# Mutating a minibinder against glycine cleavage system H protein

Target, glycine cleavage system H protein: MAKVGKYDLPDDLHHHKGHMWARLEGDILVVGLNDFAQQLAGEVSFVELPMEGDEVKQDEVVGTIETGKWVQKVCAPVAGAITEVNTELEDEATLINTDPYGDGWIFKMTISDKSEIGQLMQGEAAVEWLKKEIAEHEPK

Starting binder: EEFLAYLTPYERASYYHMRDLFENGDPELNGYEPMTDEEAEEFFRQFEQRLRRRARRRLLRLLQ

In silico complex, binder last:
Amino acid sequence: MAKVGKYDLPDDLHHHKGHMWARLEGDILVVGLNDFAQQLAGEVSFVELPMEGDEVKQDEVVGTIETGKWVQKVCAPVAGAITEVNTELEDEATLINTDPYGDGWIFKMTISDKSEIGQLMQGEAAVEWLKKEIAEHEPK
Amino acid sequence: EEFLAYLTPYERASYYHMRDLFENGDPELNGYEPMTDEEAEEFFRQFEQRLRRRARRRLLRLLQ
């Protein structure tokens, strides 16, 4: 588990510029919100989940995460179709806050074009990207 | 409005929460830059459209 400043950024995941992490499990991508974004957003009140069967394009906003003062976009990191959503978030939306890389996952999807995974950040590129995001967006 | 009756209870609560955020202020979106009034209206409209589309799909599945 890599850290960037005080934030966890697992080095075995792919990372999307909208602060979505993506884990490849076989032919299915599991997607959630990274630690930086959930800490900045604060305690999650509601999650707008996509619907199974939704066809989505890369970067498309497919849902939202709502806090008391913040709306966080939920983006599709690659094109594909939604296969599963985490309905436990409707009972315990704060799983996004307490376990962002585990039980806080938001949706699973197929991958229409595997080359789009290669466009996502990982490893050193993801670390350097998050350093810039922290410098630009973290409160002083 | 009539579409609200086709939302799940959770979606309806989310809709009212989101509407309150947009009516009572400029919610921060993905950071520290506020949306213009036009951007906020478009964002909320897209949110409503997604909810309407999903409600319609659930209804059609029940009718098949």
């Amino acid at each position: 588990m890599a850290k960037v400043g005080k934030y966890d950024l697992p080095d075995d995941l792919h990372h999307h510029k909208g602060h979505m992490w993506a884990r490849l499990e076989g032919d299915i991508l599991v997607v959630g919100l990274n630690d930086f974004a959930q800490q900045l957003a604060g305690e999650v009140s509601f999650v707008e989940l996509p619907m199974e069967g939704d066809e989505v394009k890369q970067d498309e906003v497919v849902g939202t995460i709502e806090t008391g003062k913040w709306v966080q976009k939920v983006c599709a990191p690659v094109a594909g179709a939604i296969t599963e959503v985490n309905t436990e978030l409707e009972d315990e939306a704060t799983l996004i806050n307490t376990d962002p890389y585990g039980d806080g996952w938001i949706f699973k999807m197929t991958i229409s074009d595997k080359s789009e995974i290669g466009q996502l950040m990982q490893g050193e590129a993801a670390v350097e990207w998050l350093k810039k995001e922290i410098a630009e967006h973290e409160p002083k | 409005e009539e579409f609200l009756a086709y939302l799940t209870p959770y979606e309806r609560a989310s809709y009212y929460h989101m509407r309150d955020l947009f009516e009572n202020g400029d919610p921060e979106l993905n950071g520290y830059e506020p949306m213009t009034d036009e951007e906020a209206e478009e964002f909320f409209r897209q949110f409503e459209q997604r909810l309407r589309r999903r409600a319609r799909r659930r209804l059609l599945r029940l009718l098949q």

All structures and outcomes here are a model's predictions, not experimental measurements.

## Variant 1

Problem: The starting binder is the first incumbent, the design to beat. Its loop residue Y32 rests against target L40 and H137. In helix 3, R50 salt-bridges target E48 and touches V62, while R58 grazes target M51. What does Y32→A + R50→L + R58→H do?

Solution: Computed binding goes down sharply. The model cannot place the binder reliably, so the new contacts are unknown. Losing the aromatic ring or the salt bridge may be responsible.

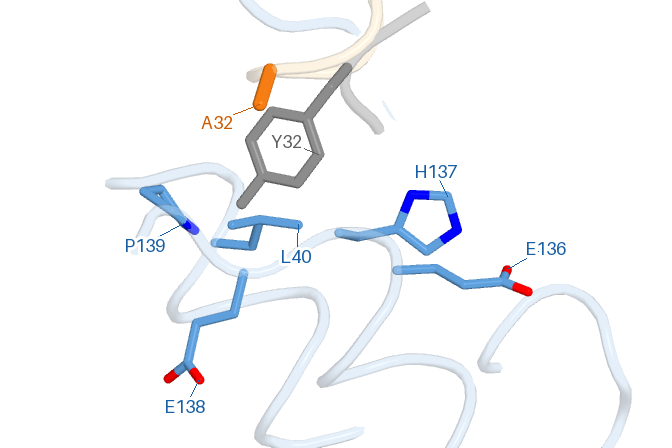
Y32→A near target L40 and H137, with the old side chain gray, the new one orange and target residues blue. Each close-up shows one of several predicted models, with close polar atoms joined by dashes; a bond that most other predictions lack is treated as absent in the text.

## Variant 2

Problem: In the binder's loop, D26 has no stable partner, E28 shares a backbone hydrogen bond with target V71, and G31 brushes target W70. How does D26→M + E28→P + G31→I fare?

Solution: The prediction is about level, and the incumbent stays. M26 remains free, P28 keeps the backbone bond, and I31 meets target A37 and W70, without net benefit.

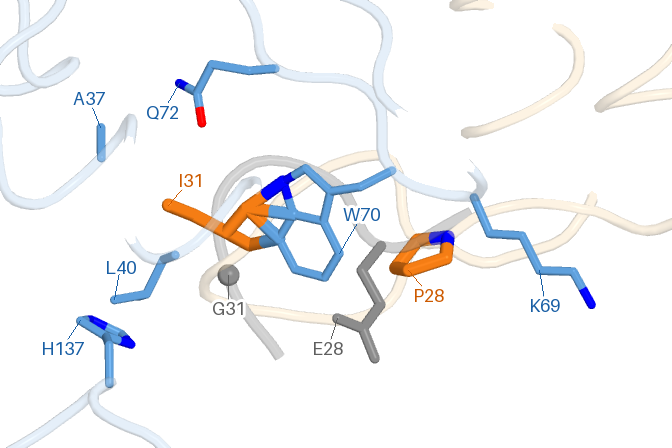
G31→I and E28→P near target A37, W70 and Q72.

## Variant 3

Problem: In helix 2, binder Y10 touches target F46 and E90 and hydrogen-bonds to V47's backbone. Binder H17 touches target F46 and bonds to E66, while binder R58 skims target M51. What follows from Y10→M + H17→S + R58→F?

Solution: The variant comes out behind in the prediction. M10 retains only target F46, S17 scarcely reaches target E66, and F58 has no lasting contact. The lost hydrogen bonds are a plausible cause.

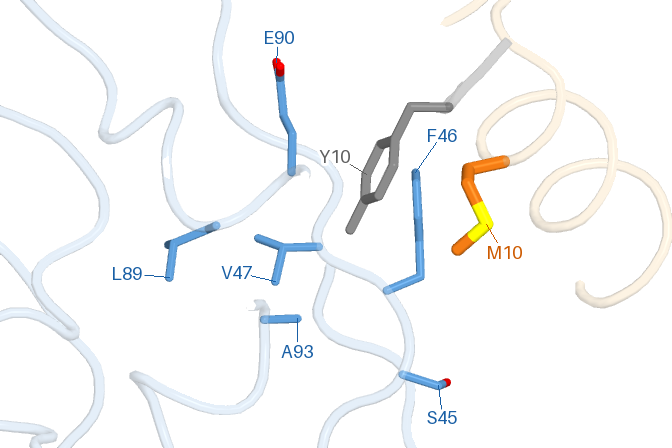
Y10→M beside target F46, V47 and E90.

## Variant 4

Problem: Binder L62, late in helix 3, makes no lasting target contact. Does L62→R matter?

Solution: Computed binding is essentially unchanged, so L62 stays. Arginine finds no partner either, probably because this position lies outside the interface.

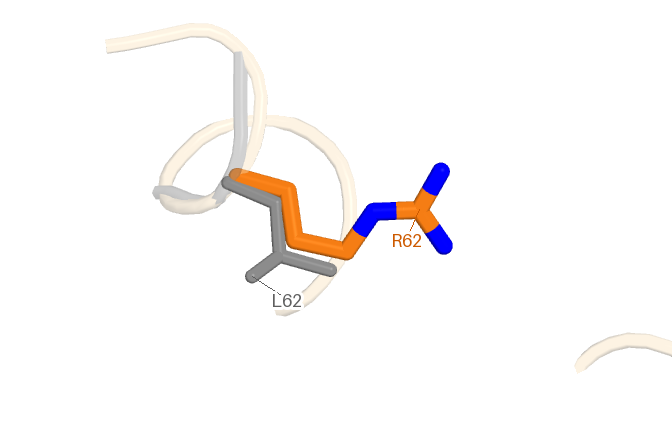
L62→R, with no target residue close enough to draw.

## Variant 5

Problem: Binder L21, in helix 2, lightly touches target T67, G68, K69 and V71. What about L21→Q?

Solution: The prediction is roughly a tie, and the incumbent remains. Glutamine only skims target E66, T67, W70 and V71, suggesting that neither side chain contributes much.

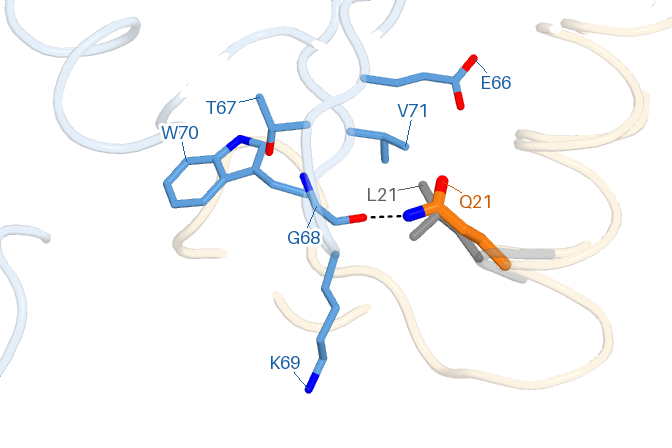
L21→Q beside the target stretch from E66 to V71.

## Variant 6

Problem: Binder S14, in helix 2, touches target F46 and hydrogen-bonds to E66. How does S14→M compare?

Solution: Computed binding goes up, and this becomes the incumbent. Methionine lies against target F46 and E48, and binder M18 gains a backbone hydrogen bond to target E66. The broader packing seems to outweigh losing serine's bond and binder R54's salt bridge to target E48.

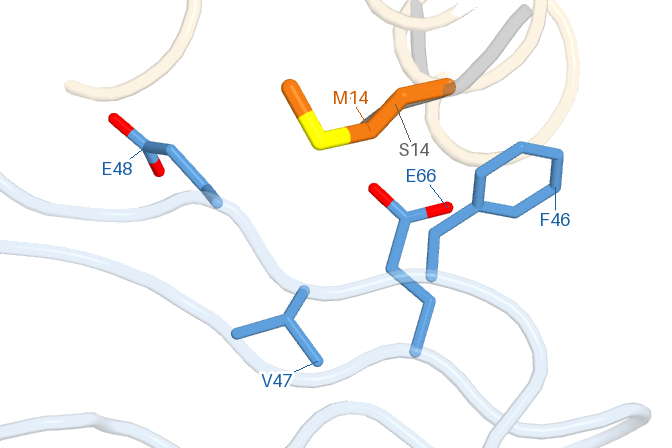
S14→M near target F46, E48 and E66.

## Variant 7

Problem: Binder E11, in helix 2, sits near the like-charged target E90. In the loop, G31 brushes target W70 and M35 has no stable partner. What does E11→Q + G31→L + M35→E do?

Solution: This variant is less likely to bind, by the model. Q11 and E35 make no steady contact. L31 reaches target L40 while binder Y32 loses it, so these neighbors may compete for one surface.

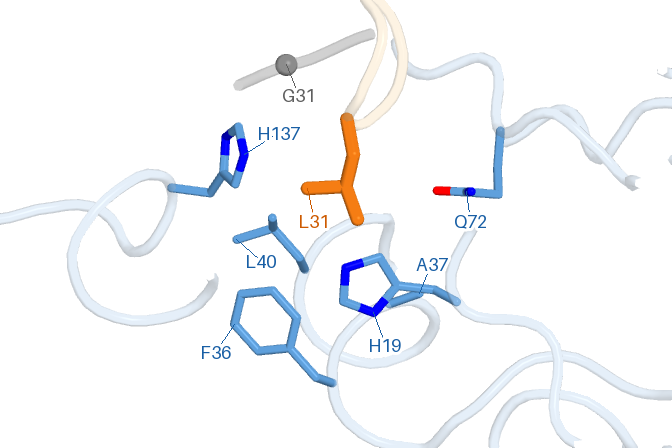
G31→L near target L40 and H137, with the old binder laid onto the new pose.

## Variant 8

Problem: Binder G31 grazes target W70, and binder Y32 contacts target L40 and H137. In helix 3, R54 bonds to target L49's backbone and touches M51. What happens with G31→L + Y32→E + R54→K?

Solution: It comes out ahead in the prediction, and all three mutations join the incumbent. L31 nestles among target H19, F36, A37, L40 and H137. E32 salt-bridges target K73, and K54 keeps arginine's contacts. Replacing tyrosine plausibly frees this largely nonpolar patch for leucine, though no single mutation can be credited.

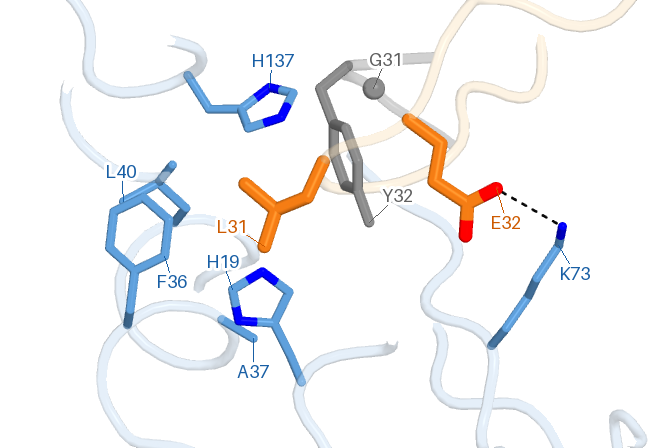
Y32→E and G31→L near target F36, L40 and K73, with the old binder laid onto the new pose.

## Variant 9

Problem: Binder E28 now leans on target W70 and shares a backbone bond with V71. What is the effect of E28→L?

Solution: Computed binding goes down. Leucine keeps those contacts, but binder L29 loses target V71, and binder N30 loses its hold on target A37 and A41. The cost may come from a shift in the loop.

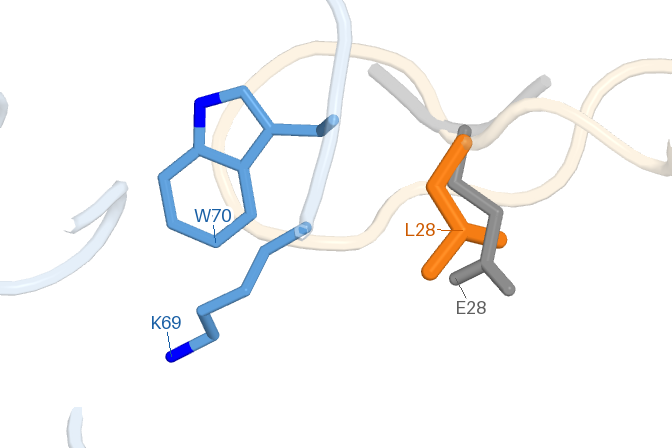
E28→L beside target K69 and W70.

## Variant 10

Problem: Binder L31 occupies the target patch of H19, F36, A37, L40 and H137. How does L31→H fare?

Solution: The variant falls far behind in the prediction. Histidine touches target L40, W70 and H137 but misses the rest, and binder N30 again loses target A37 and A41. A flat, polar ring probably fits here less well than branched, nonpolar leucine.

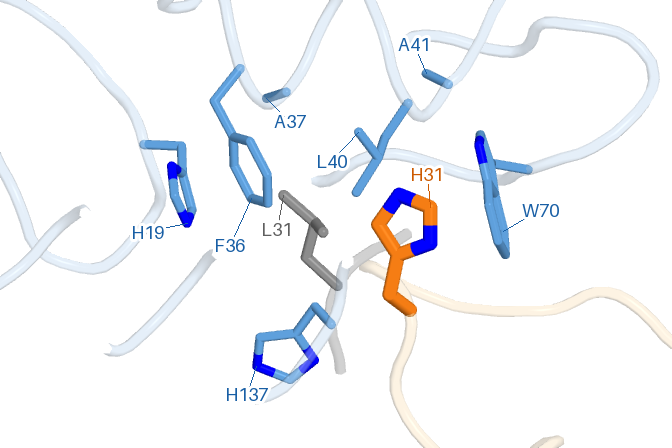
L31→H among target F36, L40, W70 and H137.

## Variant 11

Problem: Binder M14 spans target F46 and E48. What does M14→A do?

Solution: By the model, this variant is much less likely to bind. Alanine touches only target F46, suggesting that the position needs enough length to pack against E48 too.

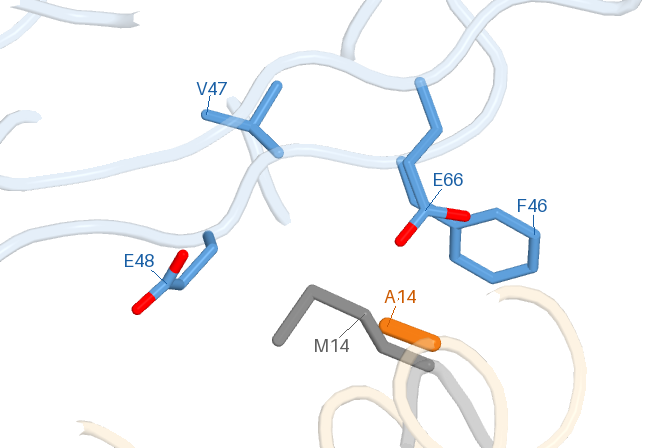
M14→A beside target F46 and E48.

## Variant 12

Problem: Binder M14 contacts target F46 and E48, and binder E28 contacts target W70 and V71. In the loop, N30 hydrogen-bonds to target A37, V71 and Q72 and touches A41 and W70. What follows from M14→N + E28→P + N30→G?

Solution: Computed binding drops. N14 keeps only target F46, P28 rests on target V71, and G30 merely brushes target W70 and V71. Reduced packing and the loss of N30's bonds could both contribute.

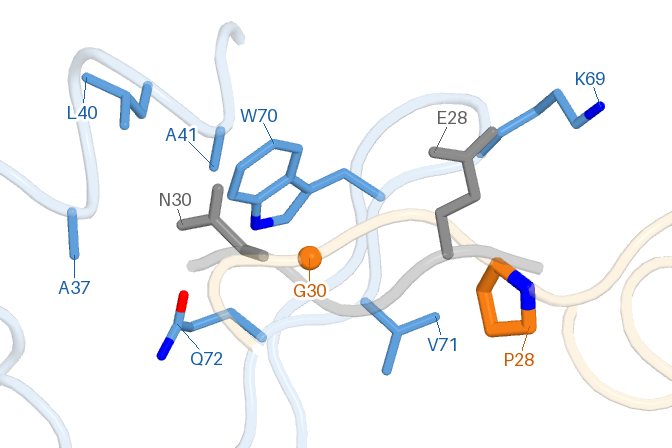
N30→G and E28→P near target A37, W70, V71 and Q72.

## Variant 13

Problem: Binder R50 salt-bridges target E48, touches V62 and hydrogen-bonds to T64. How does R50→M compare?

Solution: It comes out far behind in the prediction. Methionine lies against target E48 and M51, but packing apparently cannot replace arginine's charge pairing and hydrogen bond.

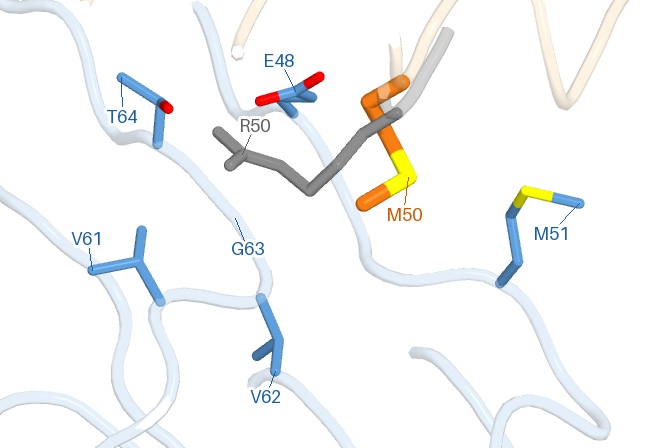
R50→M near target E48, M51, V62 and T64.

## Variant 14

Problem: Binder R57, in helix 3, touches target M51, bonds to E52's backbone and salt-bridges D54. What happens with R57→T?

Solution: Computed binding holds about steady, and the incumbent keeps R57. Threonine retains only target M51, so the polar contacts seem dispensable, perhaps because they are exposed to water.

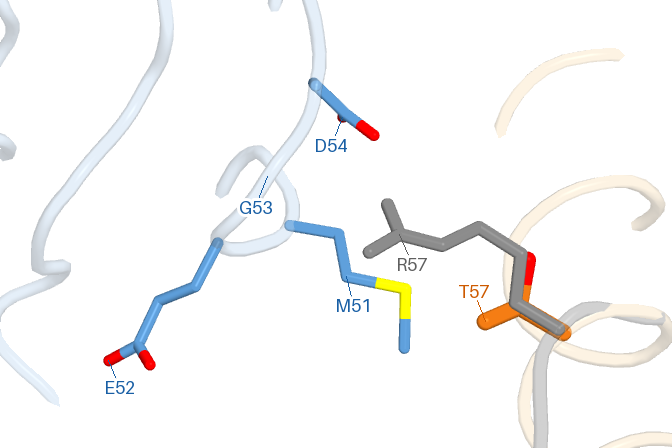
R57→T beside target M51, E52 and D54.

## Variant 15

Problem: Binder R50 engages target E48, V62 and T64. What about R50→Y?

Solution: Computed binding goes down steeply. Tyrosine rests on target E48 without the salt bridge or the bond to T64. As with methionine, bulk seems a poor substitute for arginine's charged tip.

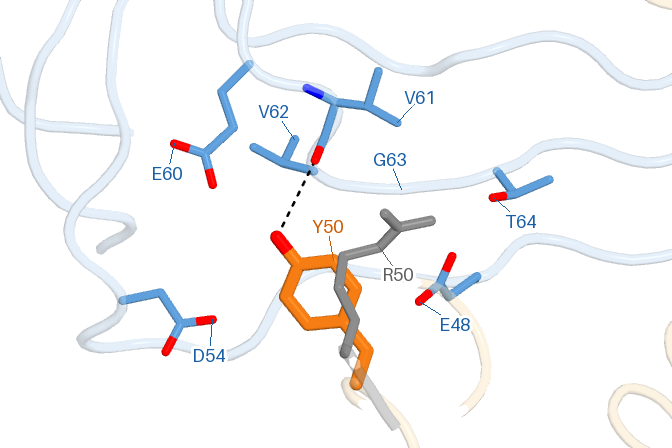
R50→Y near target E48, V62 and T64.

## Variant 16

Problem: In the binder's loop, L29 touches target V71 and K73, L31 fills the patch around target F36, and E33 sits near the like-charged target E136. What does L29→E + L31→R + E33→N do?

Solution: The model finds this variant far less likely to bind. E29 and R31 make no stable contact, N33 grazes target V71, and binder E28 loses its backbone bond. Charges replacing both leucines probably dislodge the loop.

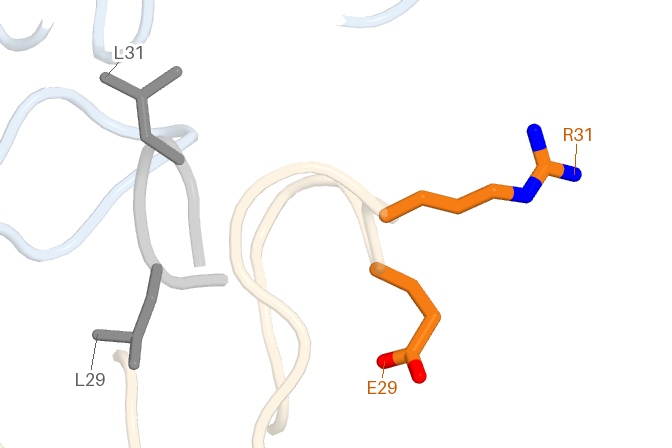
L31→R and L29→E, with the old binder laid onto the new pose and no target residue close enough to draw.

## What the target wants

The best design is variant 8, carrying S14→M + G31→L + Y32→E + R54→K, and it comes out far ahead of the start in the prediction.

Final binder: EEFLAYLTPYERAMYYHMRDLFENGDPELNLEEPMTDEEAEEFFRQFEQRLRRKARRRLLRLLQ

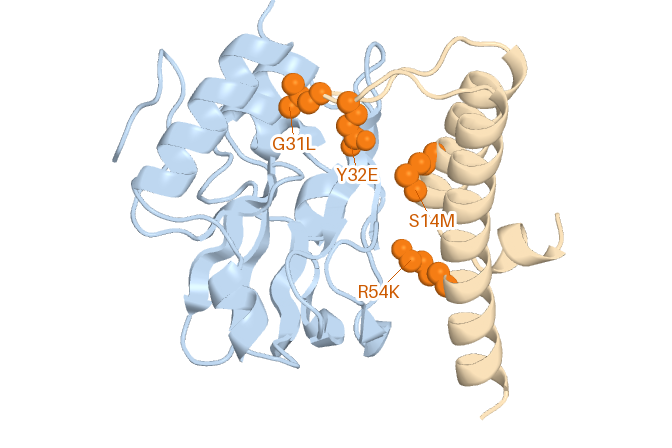
The final complex, with the target pale blue, the binder pale orange and side chains that differ from the start as orange spheres.

The predictions most clearly favor three binder features: a long nonpolar side chain at 14 spanning target F46 and E48, leucine at 31 in the patch around target F36 and L40, and arginine at 50 pairing with target E48. They also prefer glutamate to leucine at 28.

Less directly, combined mutations support keeping the hydrogen-bonding binder residues Y10, H17 and N30, a nonpolar L29, and E32 beside L31 to meet target K73. Binder positions 21, 57 and 62 tolerate the substitutions tried. The predictions disfavor shortening residue 14, placing polar or charged groups at 31, and trading R50 for uncharged bulk.